# Stepwise edits to a nanobody against a MaoC-like domain-containing protein

The target was a MaoC-like domain-containing protein from unclassified Candidatus Melainabacteria.

Target sequence: MAYKINQEITPFQIEVDKYRPCYYAGASGDFNPIHIDNDFAKAVGLGGVILHGLCTMAYVYRAVMNNKDPEKLKKIKARFKGMVRPNDKLTVSGKVTAIENNLATIDLLATNQKNEHIITNACAAIEI

Starting nanobody, numbered sequentially along the chain: EVQLVESGGGLVQAGGSLRLSCVASGITLHRYGTAWYRQPPGNERDWVATIRFDTTYYADSVKGRFTVSRDNAKNTLYLQMNSLEPEDTATYYCWDAYNRIWGQGTLVTVSS

Co-folded model of the target and the binder:
């Protein structure tokens, strides 16, 4: 599929399973109690367990790649801005902002069901 | 120029209804989602409702009383507010996360 400036990527939508933080903790080995212990997460001011940032990054990666050749992804970055919680409904979207030297640069955003940003300074570069 | 302009606010008695509109200009309201927020006097903005494609999400405090909708032909987001309570008194804003812009707000006052 050809890239054009201002072209939007196909939005990637996912509901964060209630138990996703638990599953991801097991798979990643990251057992920080903010991801698994509701009482602990409340005690430190988070209001409850939150999803691992790297799991959120995996959703961003999936949105960008969307069945494309993985070797064509040359750069992907994001800063985590907002917390992701069990049962959140996320959408990852993006727009092509530049095409240079056979690279398309895509500005990315991810929002929850409240339309709040959960990442910032997010972009990808894909070889065309 | 890109902007969101809300209208339809005003004074209403408890139990009454209002319909708010948010008209976008310079952009098309995106299918990724737009949302209504409200700011009660002296308080922070609170999320009210989101419409994303054809799916709607509501804050618990308004569920069953408020309905968000979108008219793509008019490039307009709506919020139908029924069974209004004094606690619904606030300035209501629309928010487009894709274009990262807020509207100017429209004041709703619900009197007892």
């Amino acid at each position: 599929m050809a890239y054009k400036i201002n072209q939007e990527i196909t939005p990637f939508q996912i509901e964060v399973d209630k138990y996703r933080p638990c599953y991801y903790a097991g798979a990643s080995g990251d057992f920080n109690p903010i991801h698994i212990d509701n009482d602990f997460a409340k005690a430190v001011g988070l209001g409850g367990v939150i999803l691992h940032g790297l799991c959120t990054m995996a959703y961003v990666y999936r949105a960008v790649m969307n069945n494309k050749d993985p070797e064509k992804l040359k750069k992907i970055k994001a800063r985590f801005k907002g917390m992701v919680r069990p049962n959140d409904k996320l959408t990852v979207s993006g727009k092509v902002t530049a095409i240079e030297n056979n690279l398309a640069t895509i500005d990315l955003l991810a929002t929850n069901q409240k339309n709040e940003h959960i990442i910032t300074n997010a972009c990808a570069a894909i070889e065309i | 120029e890109v902007q969101l302009v809300e209208s339809g606010g005003g004074l209403v008695q408890a139990g009454g209804s209002l319909r708010l509109s948010c008209v976008a200009s310079g952009i098309t309201l995106h299918r990724y989602g737009t949302a209504w927020y409200r700011q009660p006097p002296g308080n922070e903005r609170d999320w009210v409702a989101t419409i994303r494609f054809d799916t709607t999400y509501y804050a618990d405090s308004v569920k069953g009383r408020f309905t968000v909708s979108r008219d793509n032909a008019k490039n307009t987001l709506y919020l139908q507010m029924n069974s209004l309570e004094p606690e619904d008194t606030a300035t209501y804003y629309c928010w487009d996360a894709y274009n990262r812009i807020w509207g100017q707000g429209t004041l709703v006052t619900v009197s007892s």

All structures and outcomes here were computed, and none was tested by experiment.

## Step 1: Y57R

Y57R, in CDR2, was predicted to weaken binding greatly relative to the starting design. The tyrosine had rested against target K89 and Q113, whereas the arginine variant could not be placed reliably on the target. Trading an aromatic ring for a positive charge beside a lysine may have cost packing and added repulsion.

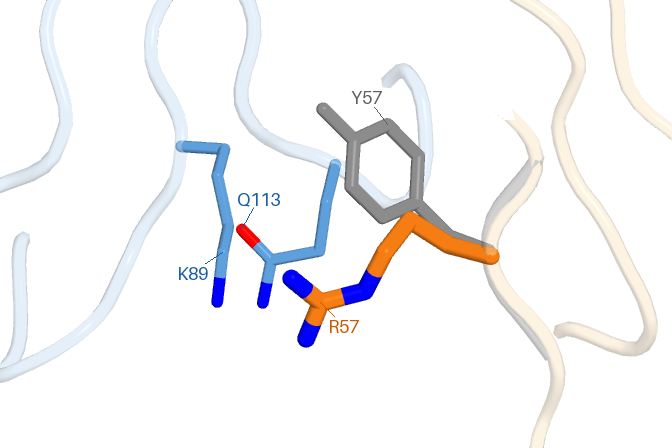
Y57R laid onto the earlier pose, with the old side chain in gray, the new one in orange and target K89 and Q113 in blue. Only one of the repeated predictions is pictured each time, with dashes for its possible hydrogen bonds; some don't hold up in repeat predictions, and the text doesn't count them.

## Step 2: Y98D

With Y98D in CDR3, predicted affinity fell below that of the starting design. The tyrosine had lain against target K95 and L109, which aspartate only grazed. A negative charge might seem suited to a lysine, but the short side chain apparently could not replace the ring's broad surface.

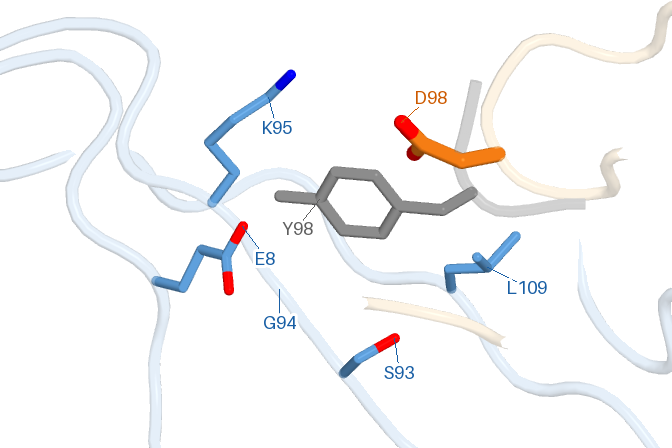
Y98D with target E8, S93, G94, K95 and L109.

## Step 3: W95V

The modelled interface deteriorated sharply with W95V, also in CDR3. Tryptophan had hydrogen-bonded to the backbone of target N115 and packed against N115 and H117. Valine has neither a side-chain donor nor comparable reach, which may explain why no dependable pose emerged.

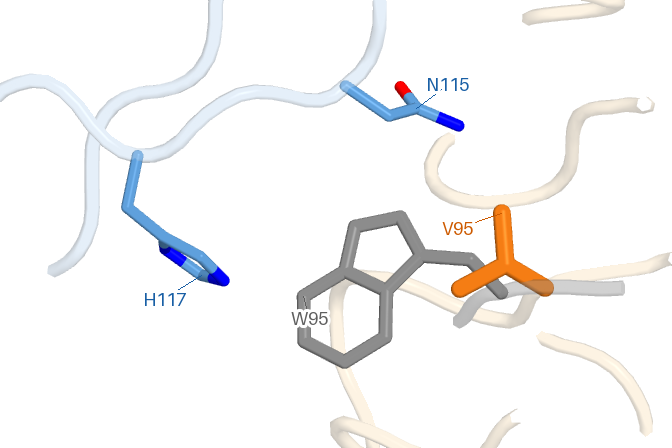
W95V with target N115 and H117.

## Step 4: R52Y and Y98R

Together, R52Y in CDR2 and Y98R in CDR3 made predicted binding much weaker. Binder R52 had hydrogen-bonded to target T91 and T111 and to the backbone of K89 and N112, while binder Y98 had covered target K95 and L109. The variant's position was uncertain, and neither edit could be blamed alone.

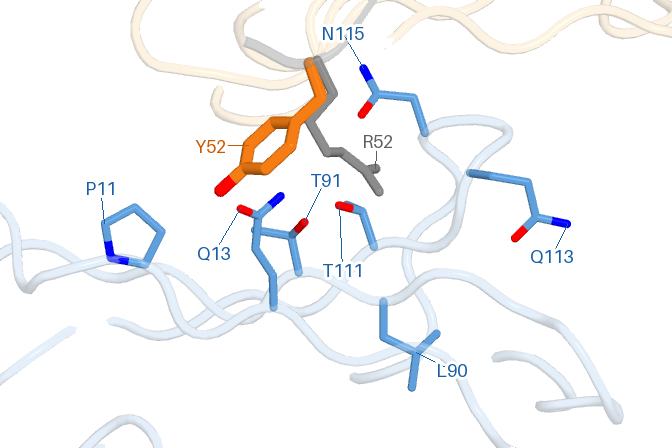
R52Y laid onto the earlier pose, with target P11, Q13, L90, T91, T111, Q113 and N115.

## Step 5: A35Y

A35Y, in CDR1, was predicted to be very harmful. The alanine had sat against target N115, and with tyrosine no convincing complex was obtained. There was probably too little room for a ring so close to this target loop.

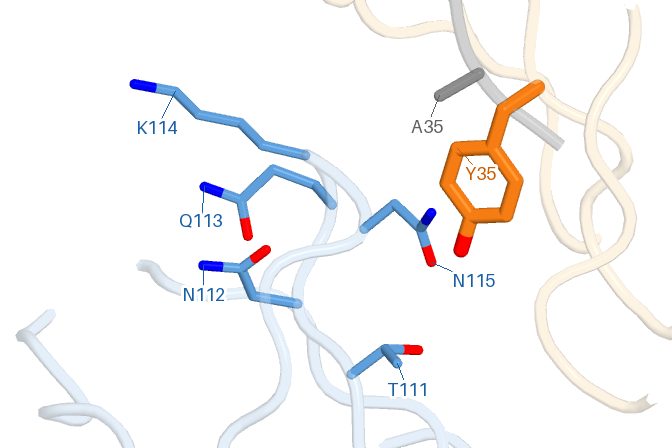
A35Y with target T111, N112, Q113, K114 and N115.

## Step 6: R52N

Predicted affinity rose with R52N alone. Asparagine gave up the arginine's hydrogen bonds to target K89, T91, T111 and N112 and formed one to N115. In CDR1, H30 now touched target E8, and Y32 gained packing against target T91 and a hydrogen bond to S93, although binder G33 lost its backbone bond to target N115. The shorter side chain may have let CDR1 settle more favorably. R52N was carried forward into the best design so far.

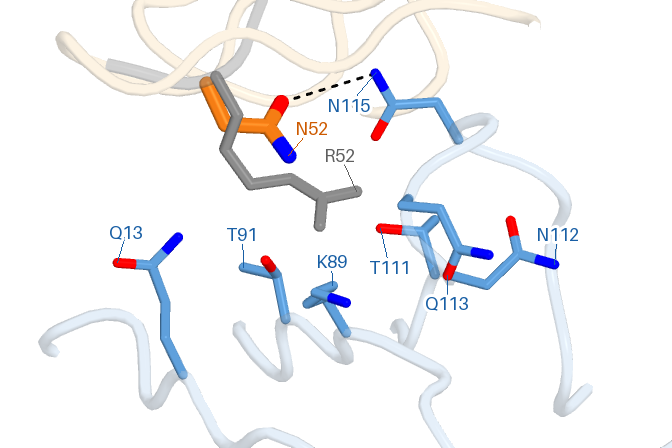
R52N with target Q13, K89, T91, T111, N112, Q113 and N115.

## Step 7: W95Y

Against the best design so far, W95Y was predicted to weaken binding severely. The tryptophan had still held target N115 and H117, but the tyrosine variant had no trustworthy pose. Aromatic character alone seemed insufficient, perhaps because the indole's shape and the position of its NH both mattered.

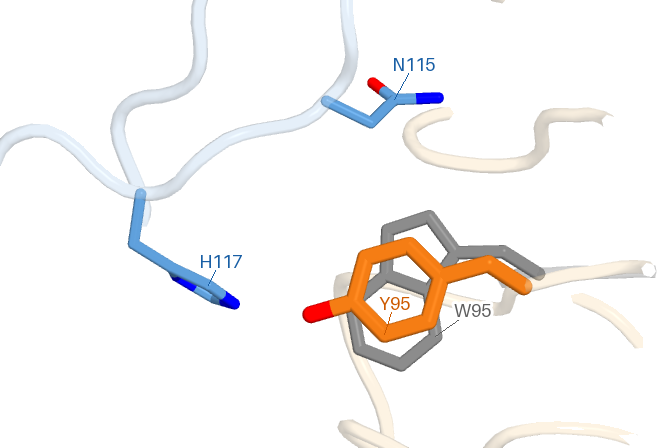
W95Y with target N115 and H117.

## Step 8: T50Q and R100T

Combining T50Q in CDR2 with R100T in CDR3 caused a large fall in predicted affinity. Binder T50 had touched target Q113 and hydrogen-bonded to its backbone, while binder R100 had formed a salt bridge with target D107 and leaned on H117. The variant could not be docked with any certainty. Crowding by glutamine, loss of the arginine or both could have been responsible.

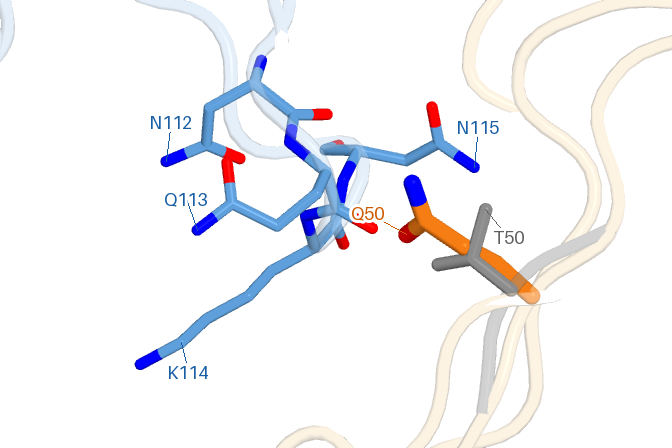
T50Q laid onto the earlier pose, with target N112, Q113, K114 and N115.

## Step 9: Y32F

The modelled interface improved with Y32F in CDR1. Tyrosine had contacted target P11, T91 and S93, hydrogen-bonding to the last, whereas phenylalanine lay against S93 and L109. Removing the hydroxyl may have let the ring favor this less polar patch.

Binder R31 gained a salt bridge with target E8, and binder N52 and T55 gained hydrogen bonds to target T91 and Q13, respectively. Binder Y98 lost its contacts with target E8, and binder R100 its salt bridge with target D107. Y32F joined R52N in the best design so far.

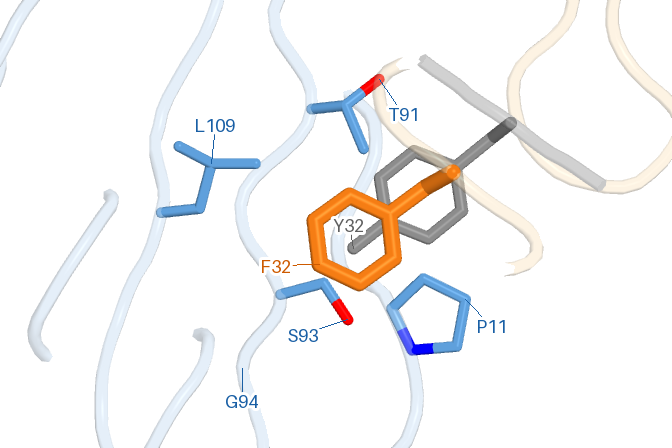
Y32F with target P11, T91, S93, G94 and L109.

## Step 10: T34V and N52D

Predicted binding was far weaker with T34V in CDR1 and N52D in CDR2. The backbone of binder T34 had hydrogen-bonded to target N115, and binder N52 to target T91 and N115. The nanobody adopted a different pose, in which neither new residue kept a stable contact. Aspartate lacks asparagine's side-chain donor, but its effect could not be separated from the valine's.

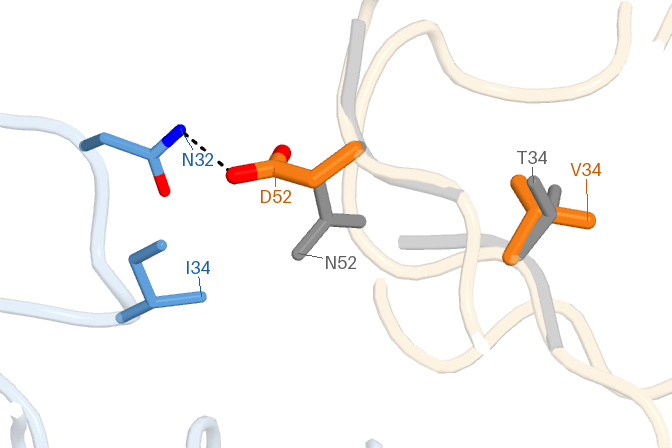
N52D and T34V, with the old binder laid onto the new pose and target N32 and I34 drawn.

## Step 11: W95T

W95T was predicted to be harmful. Threonine only brushed target N115, without the tryptophan's hydrogen bond or its contact with H117. Binder T34, N52 and A97 also lost contacts with target N115, while binder G33 and A35 gained them. Like valine and tyrosine, threonine apparently could not stand in for the indole, and W95 was kept.

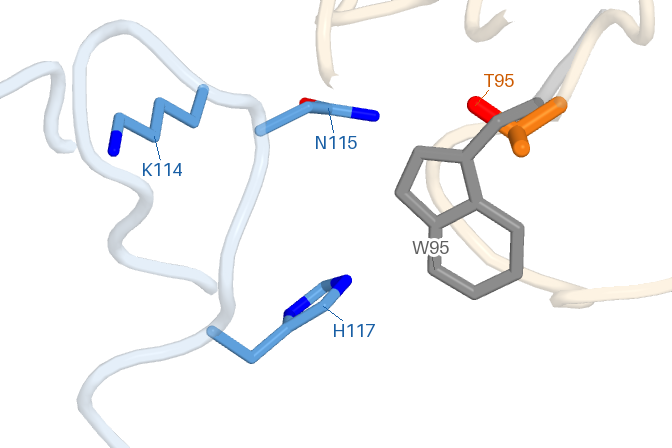
W95T with target K114, N115 and H117.

## Step 12: G33S

With G33S in CDR1, the modelled interface deteriorated greatly. Glycine had scarcely reached target N115, whereas serine hydrogen-bonded to it through both backbone and side chain, and binder A35 gained contact with it. However, binder H30, F32 and T34 lost their contacts with target E8, L109 and N115, respectively. The new bonds may have come at the cost of displacing CDR1, although the contacts did not fully explain so large a decline.

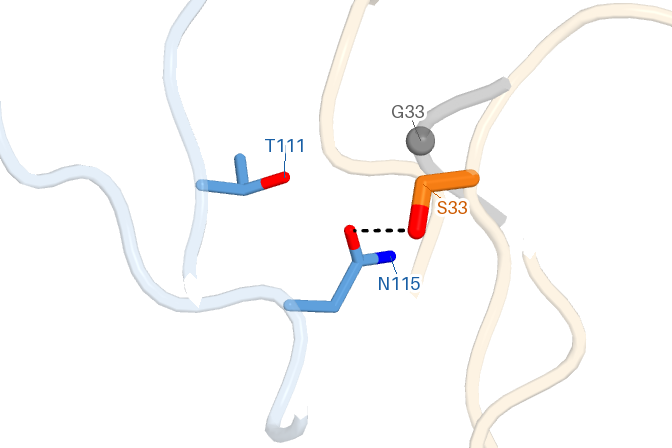
G33S with target T111 and N115.

## Step 13: G33L

G33L was predicted to weaken binding drastically. With leucine replacing the glycine beside target N115, no reliable pose was found. Together with the serine result, this suggested that the position needed glycine's small size or backbone flexibility.

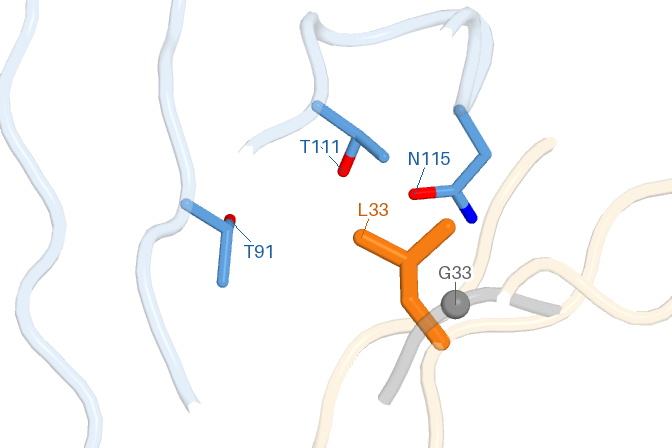
G33L laid onto the earlier pose, with target T91, T111 and N115.

## Step 14: T28S and T34R

Predicted binding was stronger with T28S and T34R, both in CDR1. Position 28 had no lasting target contact before or after, and R34 only skimmed target N115, to which the T34 backbone had been bonded. Binder F32 gained contact with target K95, while binder G33 formed a backbone hydrogen bond to target N115 and binder A35 packed against it. Binder H30 lost contact with target E8, and binder N52 and A97 lost contacts with target N115.

The benefit may therefore have been indirect, through a repositioned CDR1, and could not be assigned to either edit. Both were carried forward into the best design so far.

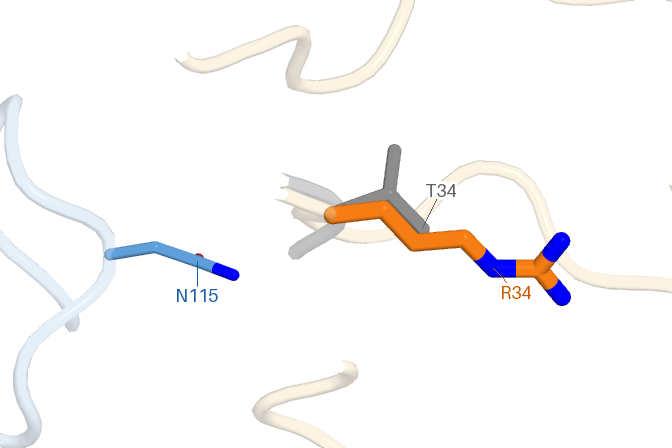
T34R with target N115.

## Step 15: F32K and Y98F

Predicted affinity fell steeply with F32K in CDR1 and Y98F in CDR3. Binder F32 had spanned target E8, S93, G94, K95 and L109. Lysine formed a salt bridge with E8 but retained packing only against S93, and binder R31 lost its own bonds to target E8. Binder F98 still covered target K95 and L109 but lacked the tyrosine's hydrogen bond to D107. New contacts elsewhere with target Q113 and N115 evidently did not compensate, and neither edit was isolated.

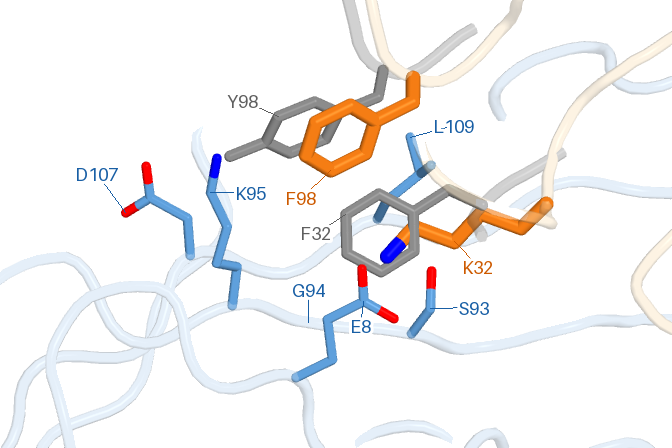
F32K and Y98F with target E8, S93, G94, K95, D107 and L109.

## Step 16: F53Y

F53Y, in CDR2, left predicted binding about the same. Phenylalanine had rested on target P11 and S93. Tyrosine kept the P11 contact and hydrogen-bonded to target E8 but no longer packed against S93, perhaps an even exchange. The edit was not carried forward.

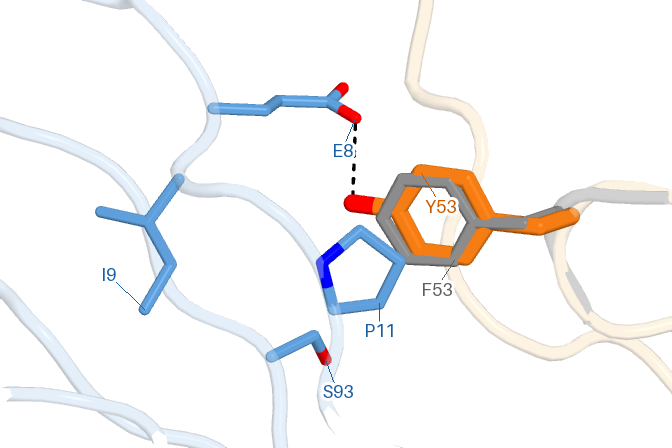
F53Y with target E8, I9, P11 and S93.

## The final design

The best design overall came from step 14 and carried T28S, Y32F, T34R and R52N. Its predicted binding was much stronger than that of the starting nanobody, and its interface was modelled with confidence.

Final sequence: EVQLVESGGGLVQAGGSLRLSCVASGISLHRFGRAWYRQPPGNERDWVATINFDTTYYADSVKGRFTVSRDNAKNTLYLQMNSLEPEDTATYYCWDAYNRIWGQGTLVTVSS

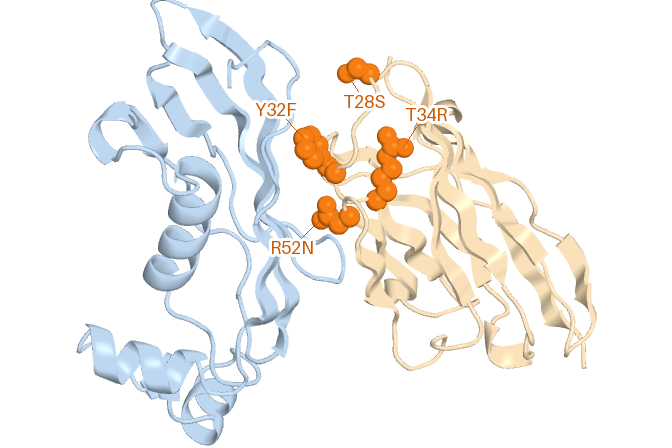
The final complex, with the target in pale blue, the binder in pale orange and side chains that differ from the start as orange spheres.

## What the predictions favored

The target loop from Q113 to H117 called for a close fit around N115. The predictions favored binder W95 over every replacement tried, with glycine at 33 and alanine at 35. Binder Y37 and T50 hydrogen-bonded to this loop's backbone, and binder W47, A97 and R100 packed against it.

The neighboring target surface favored aromatic rings: binder F32 across S93, G94, K95 and L109, binder Y98 on K95 and L109, and binder Y57 on K89 and Q113. Either phenylalanine or tyrosine served at binder position 53, against target P11. Near target T91 and T111, a short, neutral asparagine at binder position 52 was preferred to arginine. Binder R31 and T55 supplied polar contacts to target E8 and Q13.

The predictions argued against enlarging binder positions 33 or 35, replacing W95, and exchanging the contacting rings for charged side chains. An added hydrogen bond or salt bridge did not ensure a gain when packing was lost alongside it.